User: The target is an SH3b domain-containing protein from Pseudomonadota, and the binder is a 93-residue minibinder.

Target sequence: MTRLPLILSATLLGAFLAKDALALDFKSVGAAPAIMYDAPSEKGRRVYVAPRGMPVEVVLTYGEWSKVRDAAGTLSWVSSKALTPKRMLVVSAANARVYNAADESSPVVFTADKSVLLEMLESPNNGWVKVRHRDGQTGFVKAGDVWGD

Starting binder: SKTIVELVLELAEVMLDYFQKVGDGLVSKKEEKKLKKKAEKKVKKIMKELVKKLKKEEEERKEYIDLLKNLLSHNPAFYEVGMAILQEVIKMQ

Structure prediction before any mutation:
């Protein structure tokens, strides 16, 4: 195992991954819950109900439909009208601590159980995401404890 | 009157609203029980209305039963009460 082959793979993958990362498109389910389908049609099978504010990754669009990935990695189709550009996160850890500053030594402002929805206020920075709770409290959560960034 | 889809979405909203109120640990156990009882009353009402409509919906009944099972499985606080009511139409399959 030499470092030379790994370095070459890393540089090519790095350029490729940077390009793909800039193409990621996160949205959320808007003010009402949405039916998710197995096809880009109202004639498709209704497969689950997405709660309002659920973050999704838009992987492609087809007409008035968006194919989206959820926090569990499940792909489905949803009417594009049901989505909003508002950035939301869902807690993926069993319990997430939300801190006063982007620093583990800062005080915990609140905690949130898995599946709690938080508004993303700023793009992630150095493994931290600034969030707002539905009661108006703000803080910083570790990027590894949430999904939708 | 409301459609099956509209009732399913209303049901999802009631269960989400409950979870969002209690999932951050900021409410007391006493208040959590009060909130659960209030939400459960709405869940039972909506579920009974859904069952009534599903008894008449022969063509898509199985699809809606599967959708409701999935929705209830993601909301454990209401799974037992919801499934007990849904059983009236499950046995028709």
């Amino acid at each position: 195992m030499t470092r030379l082959p790994l370095i070459l793979s890393a540089t090519l993958l790095g350029a490729f991954l940077a390009k793909d990362a800039l193409a990621l498109d996160f949205k959320s389910v808007g003010a009402a819950p949405a039916i998710m389908y197995d096809a880009p049609s109202e004639k498709g099978r209704r497969v689950y109900v997405a709660p309002r504010g659920m973050p999704v990754e838009v992987v492609l669009t087809y007409g008035e439909w968006s194919k989206v990935r959820d926090a569990a990695g499940t792909l489905s189709w949803v009417s594009s009208k049901a989505l909003t550009p508002k950035r939301m996160l869902v807690v993926s850890a069993a319990n997430a601590r939300v801190y006063n500053a982007a620093d583990e030594s800062s005080p915990v402002v609140f905690t949130a159980d898995k599946s709690v929805l938080l508004e993303m206020l700023e793009s992630p920075n150095n493994g931290w995401v600034k969030v707002r709770h539905r009661d108006g409290q703000t803080g910083f959560v570790k990027a590894g404890d949430v999904w939708g960034d | 009157s409301k459609t099956i889809v509209e009732l399913v979405l209303e049901l999802a909203e009631v269960m989400l609203d409950y979870f969002q109120k209690v999932g951050d640990g900021l409410v007391s156990k006493k208040e959590e029980k009060k909130l659960k009882k209030k939400a459960e009353k709405k869940v039972k009402k909506i579920m009974k209305e859904l069952v009534k409509k599903l008894k008449k919906e022969e063509e898509e009944r199985k699809e809606y039963i599967d959708l409701l099972k999935n929705l209830l499985s993601h909301n454990p606080a209401f799974y037992e009460v919801g499934m007990a009511i849904l059983q009236e139409v499950i046995k028709m399959q």

Where does the binder sit?

Reply: It covers several strands and their adjoining loops. Binder helix 1 runs from the target's Pro33 and Ile35, past Arg52, to Asp113 through Leu117 and Arg134. Helix 3 lies along the target's Arg45, Arg46, Tyr48 and Val49. All structures and outcomes here come from a structural model, so they are plausible predictions that no measurement has confirmed.

User: What does L71R do in the first trial?

Reply: L71R is predicted to be very harmful. Leu71, in binder helix 3, rests against the target's Val49, and with arginine there the binder has no reliable placement. A long, charged side chain probably suits this hydrophobic spot poorly. The starting design remains the parent sequence, the best so far and the basis for comparison.

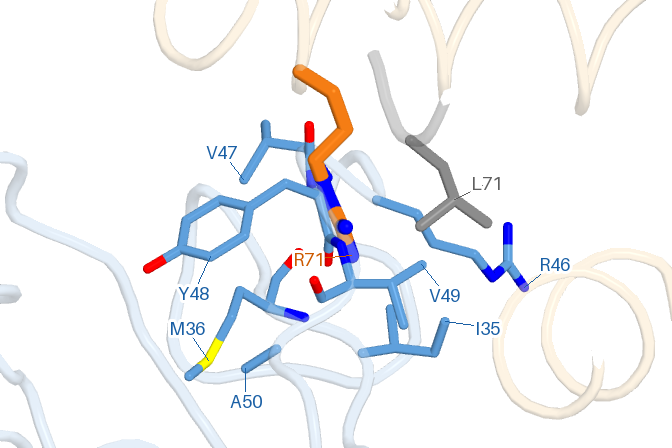
L71R laid onto the parent's pose, with the old side chain gray, the new one orange, and target residues including Tyr48 and Val49 blue. Only one of the repeated predictions is pictured each time, with dashes for its possible hydrogen bonds; the discussion ignores those that don't recur across predictions.

User: What about K21N together with L67A?

Reply: Computed binding goes down sharply. In the parent sequence, Lys21 of helix 1 touches the target's Arg134 and forms a backbone hydrogen bond with it, while Leu67 of helix 3 lies against target Arg46, Tyr48 and Val49. The variant cannot be positioned with confidence. Alanine may leave that patch uncovered, but this trial cannot separate the substitutions.

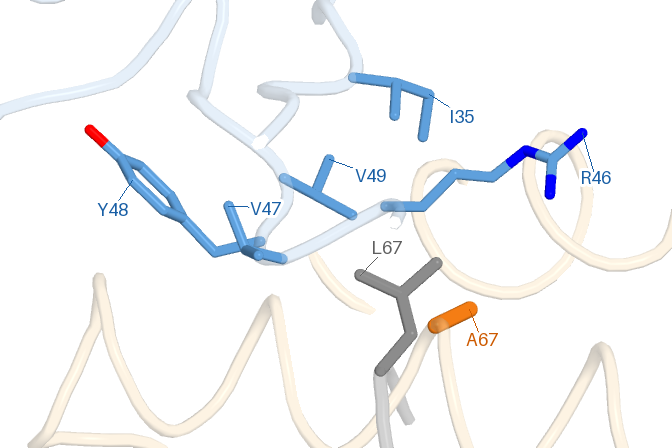
L67A laid onto the parent's pose, near target Arg46, Tyr48 and Val49.

User: And D17E with L67M?

Reply: This pair ranks lower than the parent sequence. Binder Asp17 only grazes target Arg52, whereas the longer glutamate forms a salt bridge with it. Met67 keeps the target's Val49 and reaches Ile35 but leaves Arg46 and Tyr48, and binder Leu71 loses Val49. The disturbed fit of helix 3 may outweigh the new charge pair.

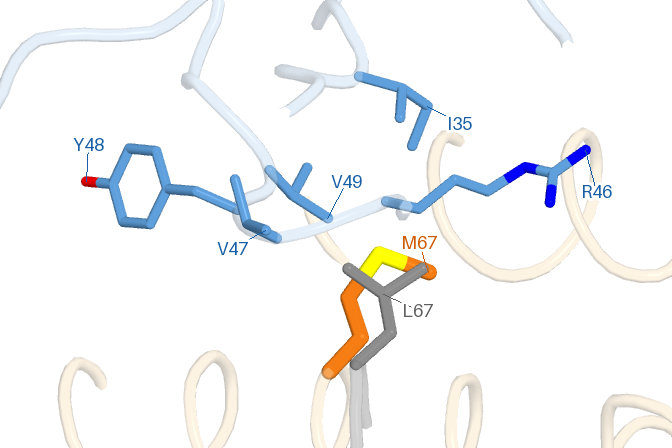
L67M among target Ile35, Arg46, Tyr48 and Val49.

User: How does L67M fare alongside E13K?

Reply: The modelled interaction gets much weaker, and no dependable bound arrangement emerges. Glu13 in binder helix 1 normally forms a salt bridge with target Arg52, so lysine would put like charges together. That repulsion plausibly adds to any cost of methionine.

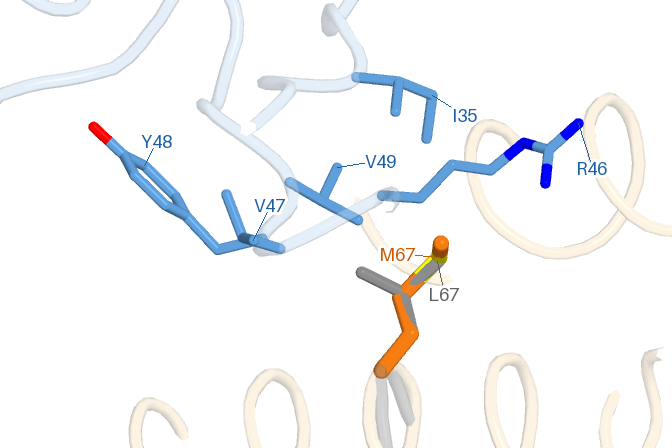
L67M laid onto the parent's pose, beside target Ile35 and Arg46 through Val49.

User: What happens with Q20Y?

Reply: Q20Y is predicted to impair binding. Gln20 in binder helix 1 contacts target Leu117 and Arg134, with a backbone hydrogen bond to the latter. Tyrosine keeps the packing, but that bond disappears, as does the one between the backbones of binder Gly23 and target Asp113. The bulky ring may nudge this end of the helix out of position.

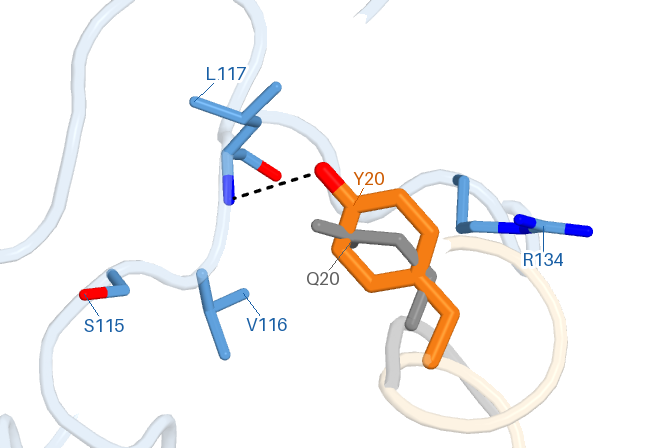
Q20Y with target Ser115, Val116, Leu117 and Arg134.

User: And E63F?

Reply: It ranks far lower. Glu63 in binder helix 3 leans on target Arg45 and holds Arg46 through both a salt bridge and a hydrogen bond to its backbone. A phenylalanine side chain can supply neither polar interaction, which probably explains why the binder's placement becomes uncertain.

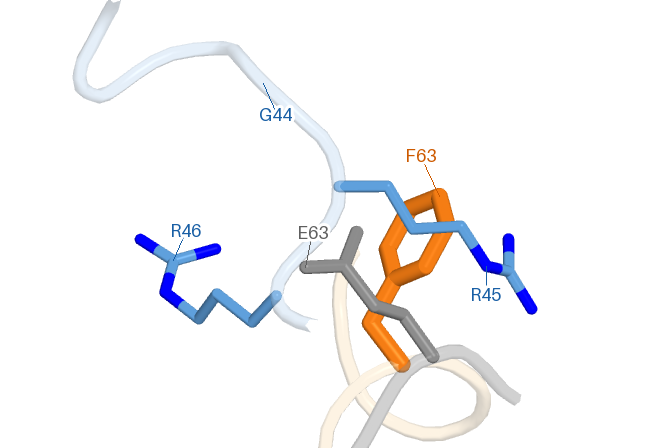
E63F beside target Gly44, Arg45 and Arg46.

User: What do L16D and F19W do together?

Reply: Computed binding goes up greatly. In helix 1, Leu16 touches target Pro51 and Arg52, while Asp16 retains just Pro51. Phe19 sits against target Ser115 and Val116, whereas Trp19 meets Asp113 and Ser115 and hydrogen-bonds to the Lys114 backbone. Binder Ala12 also gains target Val49, and binder Gln20 gains Val116 and a hydrogen bond to the Ser115 backbone.

Tryptophan offers a broad ring with a hydrogen-bond donor, which may suit this stretch of backbone, though neither substitution can take sole credit. Both enter the parent sequence.

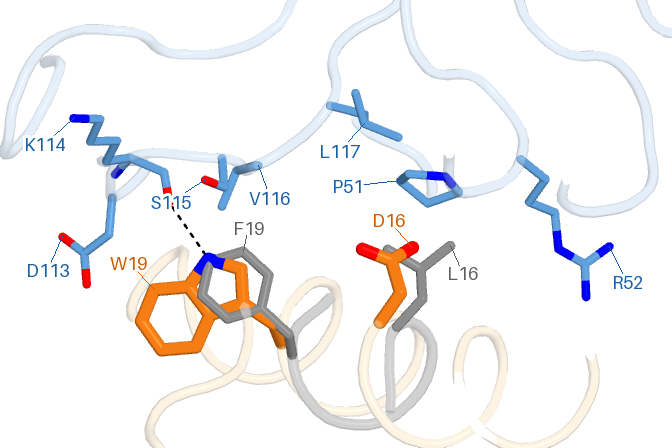
F19W and L16D with target Pro51, Arg52 and Asp113 through Leu117.

User: On that background, what does D66Y do?

Reply: D66Y is predicted to be harmful. Asp66 in helix 3 forms a salt bridge with target Arg45, which tyrosine merely brushes. Binder His74 picks up target Tyr48, while binder Val5 loses Ile35. The charge pair seems worth more than what replaces it.

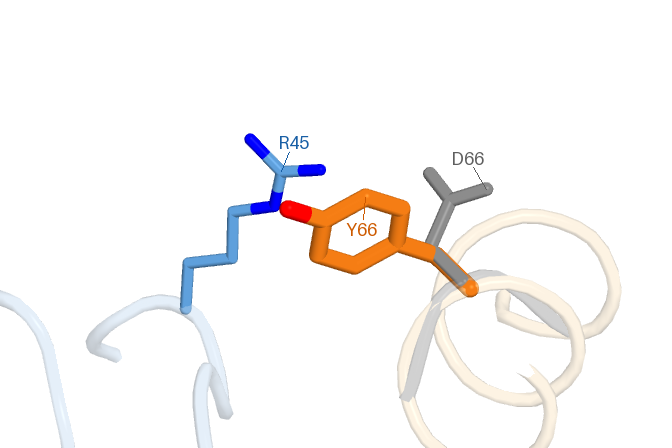
D66Y next to target Arg45.

User: How about V5D?

Reply: The modelled interaction gets stronger. Val5, early in binder helix 1, contacts target Ile35. Aspartate preserves that contact and adds packing and a salt bridge with target Arg46, which also gains a hydrogen bond from binder Tyr64. A carboxylate appears to complement this arginine well, and V5D is carried forward.

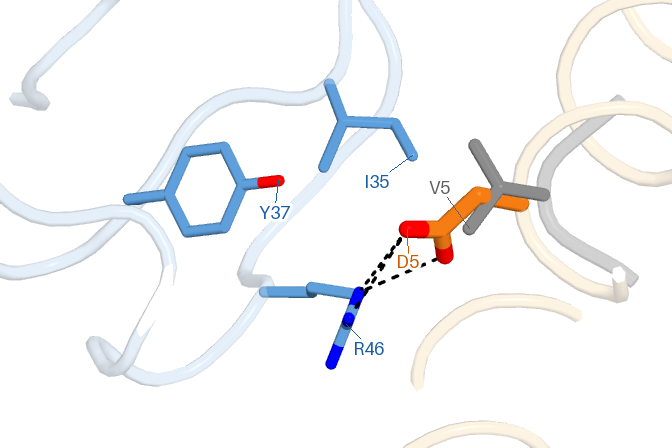
V5D with target Ile35, Tyr37 and Arg46.

User: What comes of E13M plus Y64E?

Reply: Computed binding goes down. Met13 touches target Ala32, Pro33 and Arg52 but gives up the salt bridge to Arg52. Glu64 hardly reaches target Arg46, against which tyrosine both packs and hydrogen-bonds. Helix 1 also rearranges its contacts: Asp16 leaves target Pro51 to pair with Arg52, and Trp19 loses its hold on target Asp113 and Lys114. Either substitution could be responsible.

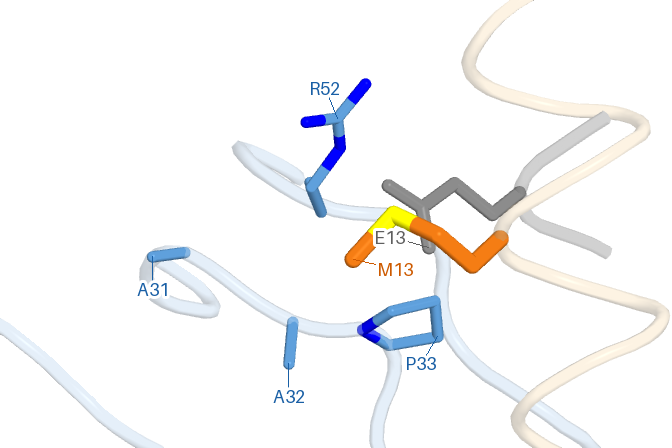
E13M near target Ala31, Ala32, Pro33 and Arg52.

User: And N70T?

Reply: N70T is predicted to be harmless, ranking about level with the parent sequence. Both side chains at this helix 3 position only skim target Val47 and Tyr48, so there is apparently little to gain or lose. Asn70 stays.

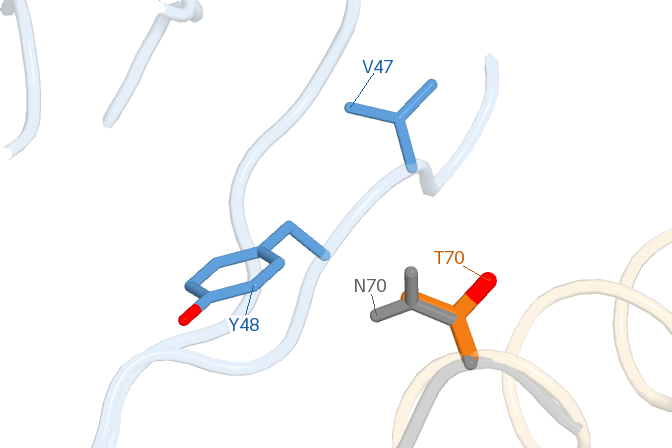
N70T beside target Val47 and Tyr48.

User: What does D5L do?

Reply: It ranks lower. Leucine still touches target Ile35 and Arg46, but the salt bridge goes, and Arg46 also loses its packing with binder Glu63 and its hydrogen bond from Tyr64. Since valine and leucine both trail aspartate, charge probably matters more here than hydrophobic bulk.

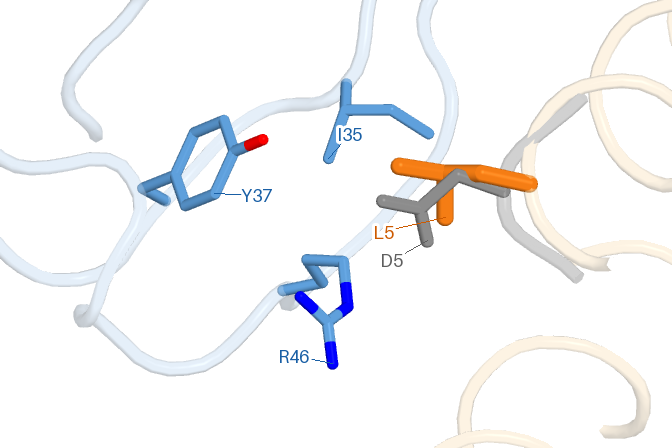
D5L with target Ile35, Tyr37 and Arg46.

User: What about L67M by itself?

Reply: On its own, L67M is predicted to impair binding. Methionine meets the same target residues as leucine, namely Arg46, Tyr48 and Val49, so the contacts do not explain the result. Branched leucine may simply fit better than a more flexible chain.

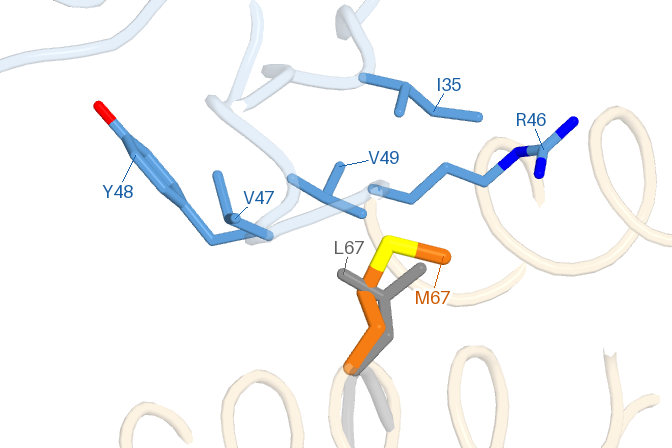
L67M against target Arg46, Tyr48 and Val49.

User: And E63Y with Y64S?

Reply: The modelled interaction gets far weaker. Tyr63 loses glutamate's grip on target Arg46 and scarcely meets Arg45, while Ser64 has no consistent contact in place of tyrosine's bond to Arg46. Binder Glu60 loses its salt bridge to that arginine too. A new backbone hydrogen bond between binder Asp24 and target Thr111 apparently cannot compensate. The result agrees with E63F, although each substitution's share is unknown.

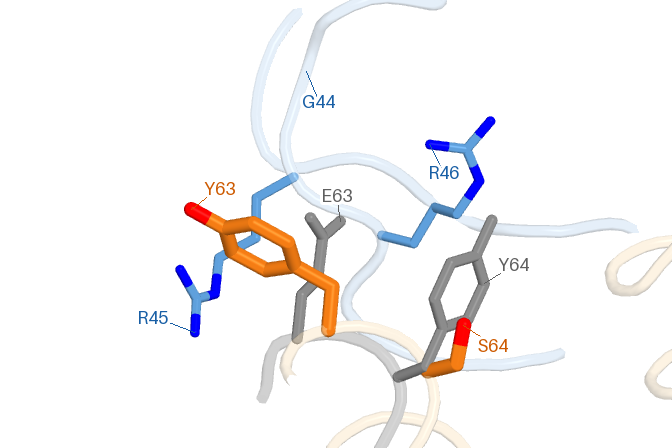
E63Y and Y64S near target Gly44, Arg45 and Arg46.

User: How does L9V fare?

Reply: L9V is predicted to be harmful. Leu9 in helix 1 spans target Pro33, Ala34 and Ile35. The shorter valine misses Ala34, and although binder Ala12 gains Pro33, leucine's reach seems to cover this nonpolar stretch better.

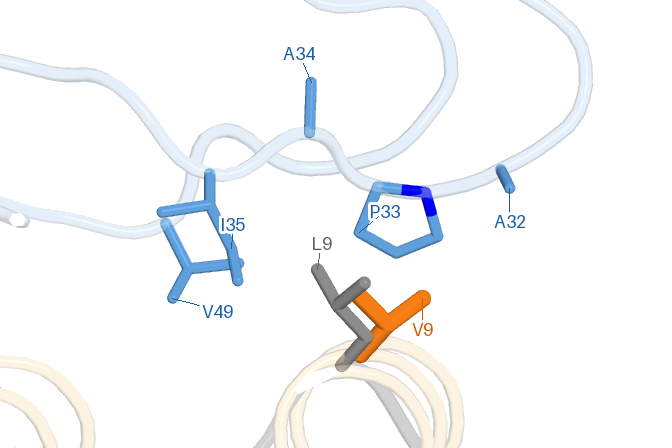
L9V with target Pro33, Ala34 and Ile35.

User: What does L67A do alone?

Reply: Computed binding goes down steeply. Alanine retains target Arg46 but cannot reach Tyr48 or Val49. Binder Glu60 also loses its salt bridge to Arg46, and binder Glu63 loses both its contact with Arg45 and its bond to the Arg46 backbone. This suggests that leucine's packing holds the neighbouring polar residues in place.

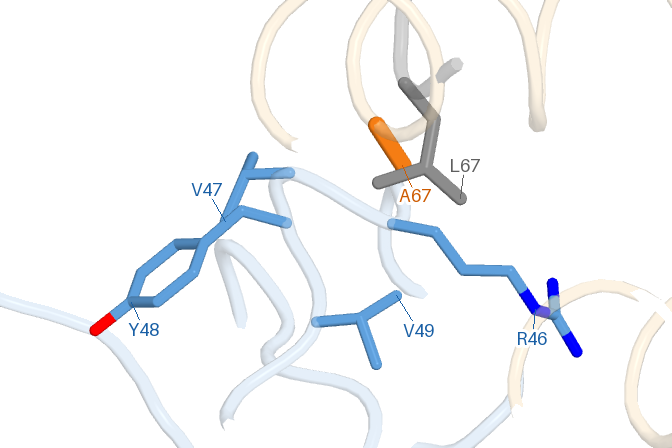
L67A beside target Arg46, Val47, Tyr48 and Val49.

User: What about D24T?

Reply: D24T is predicted to improve binding. Asp24, in the loop after binder helix 1, hydrogen-bonds to target His133 but sits near the like charge of Asp135. Threonine gives up the bond, stays against His133 and adds contact with target Phe110. Relief of repulsion and extra nonpolar contact may both contribute. Thr24 joins the parent sequence.

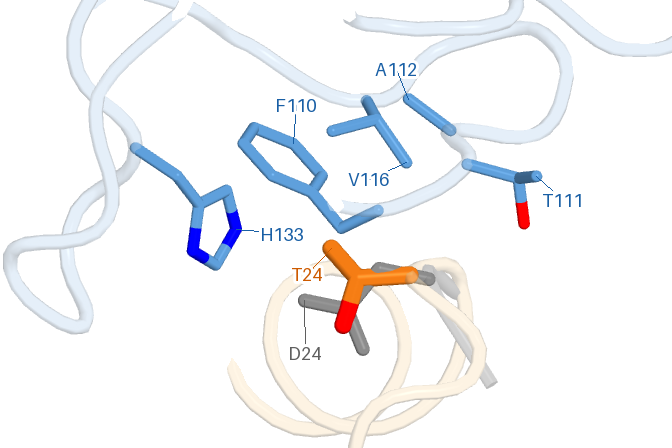
D24T with target Phe110, Thr111 and His133.

User: And G23N?

Reply: Computed binding is essentially unchanged. At the end of helix 1, Asn23 keeps glycine's backbone hydrogen bond with target Asp113 and adds packing there. However, binder Trp19 loses Asp113 and its bond to the target's Lys114 backbone. These changes may cancel, and Gly23 stays.

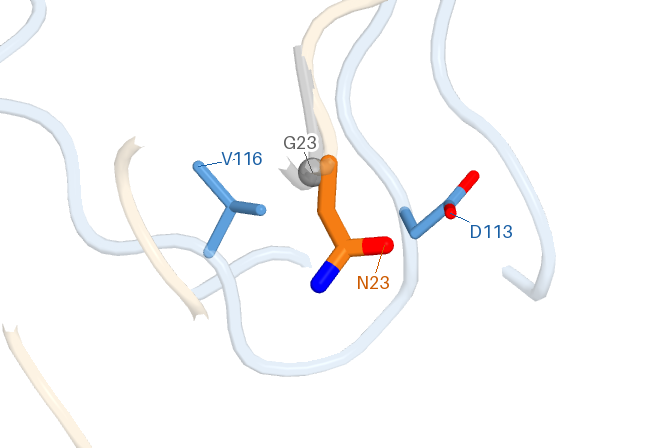
G23N near target Asp113 and Val116.

User: Which design ranks highest overall?

Reply: It is the one carrying V5D, L16D, F19W and D24T, which ranks far higher than the start and has a confidently predicted interface.

Final binder: SKTIDELVLELAEVMDDYWQKVGTGLVSKKEEKKLKKKAEKKVKKIMKELVKKLKKEEEERKEYIDLLKNLLSHNPAFYEVGMAILQEVIKMQ

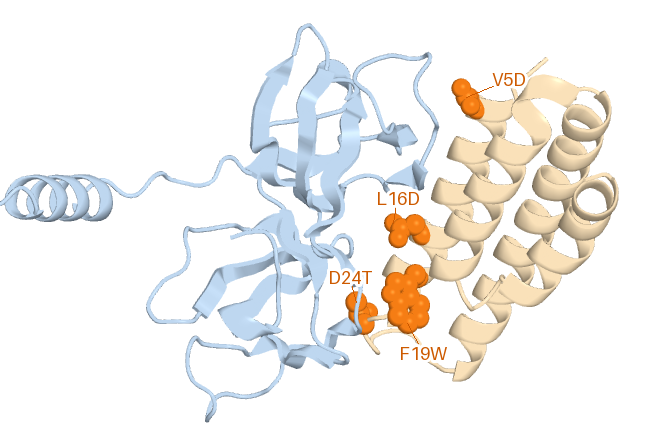
The final complex, with the target pale blue, the binder pale orange and side chains that differ from the start as orange spheres.

User: So what does this target want from a binder?

Reply: The predictions favor a nonpolar centre flanked by acidic side chains. Binder Leu9 covers target Pro33 through Ile35, while Leu67 and Leu71 meet the patch around target Val49. Among the target's arginines, Arg46 pairs with binder Asp5, Glu60 and Glu63, supported by Tyr64; Arg45 with Asp66; Arg52 with Glu13 and Asp17; and Arg134 with Asp16 and Asp17.

Toward the end of helix 1, they favor Trp19, tested together with Asp16, and Gln20, whose hydrogen bonds reach the target's backbone, followed by a neutral threonine at loop position 24. Binder positions 23 and 70 tolerate the small polar replacements tried. The predictions argue against shortening Leu9 or Leu67, putting methionine at 67 or arginine at 71, swapping Gln20, Glu63 or Asp66 for aromatic rings, and leaving a negative charge beside the target's Asp135.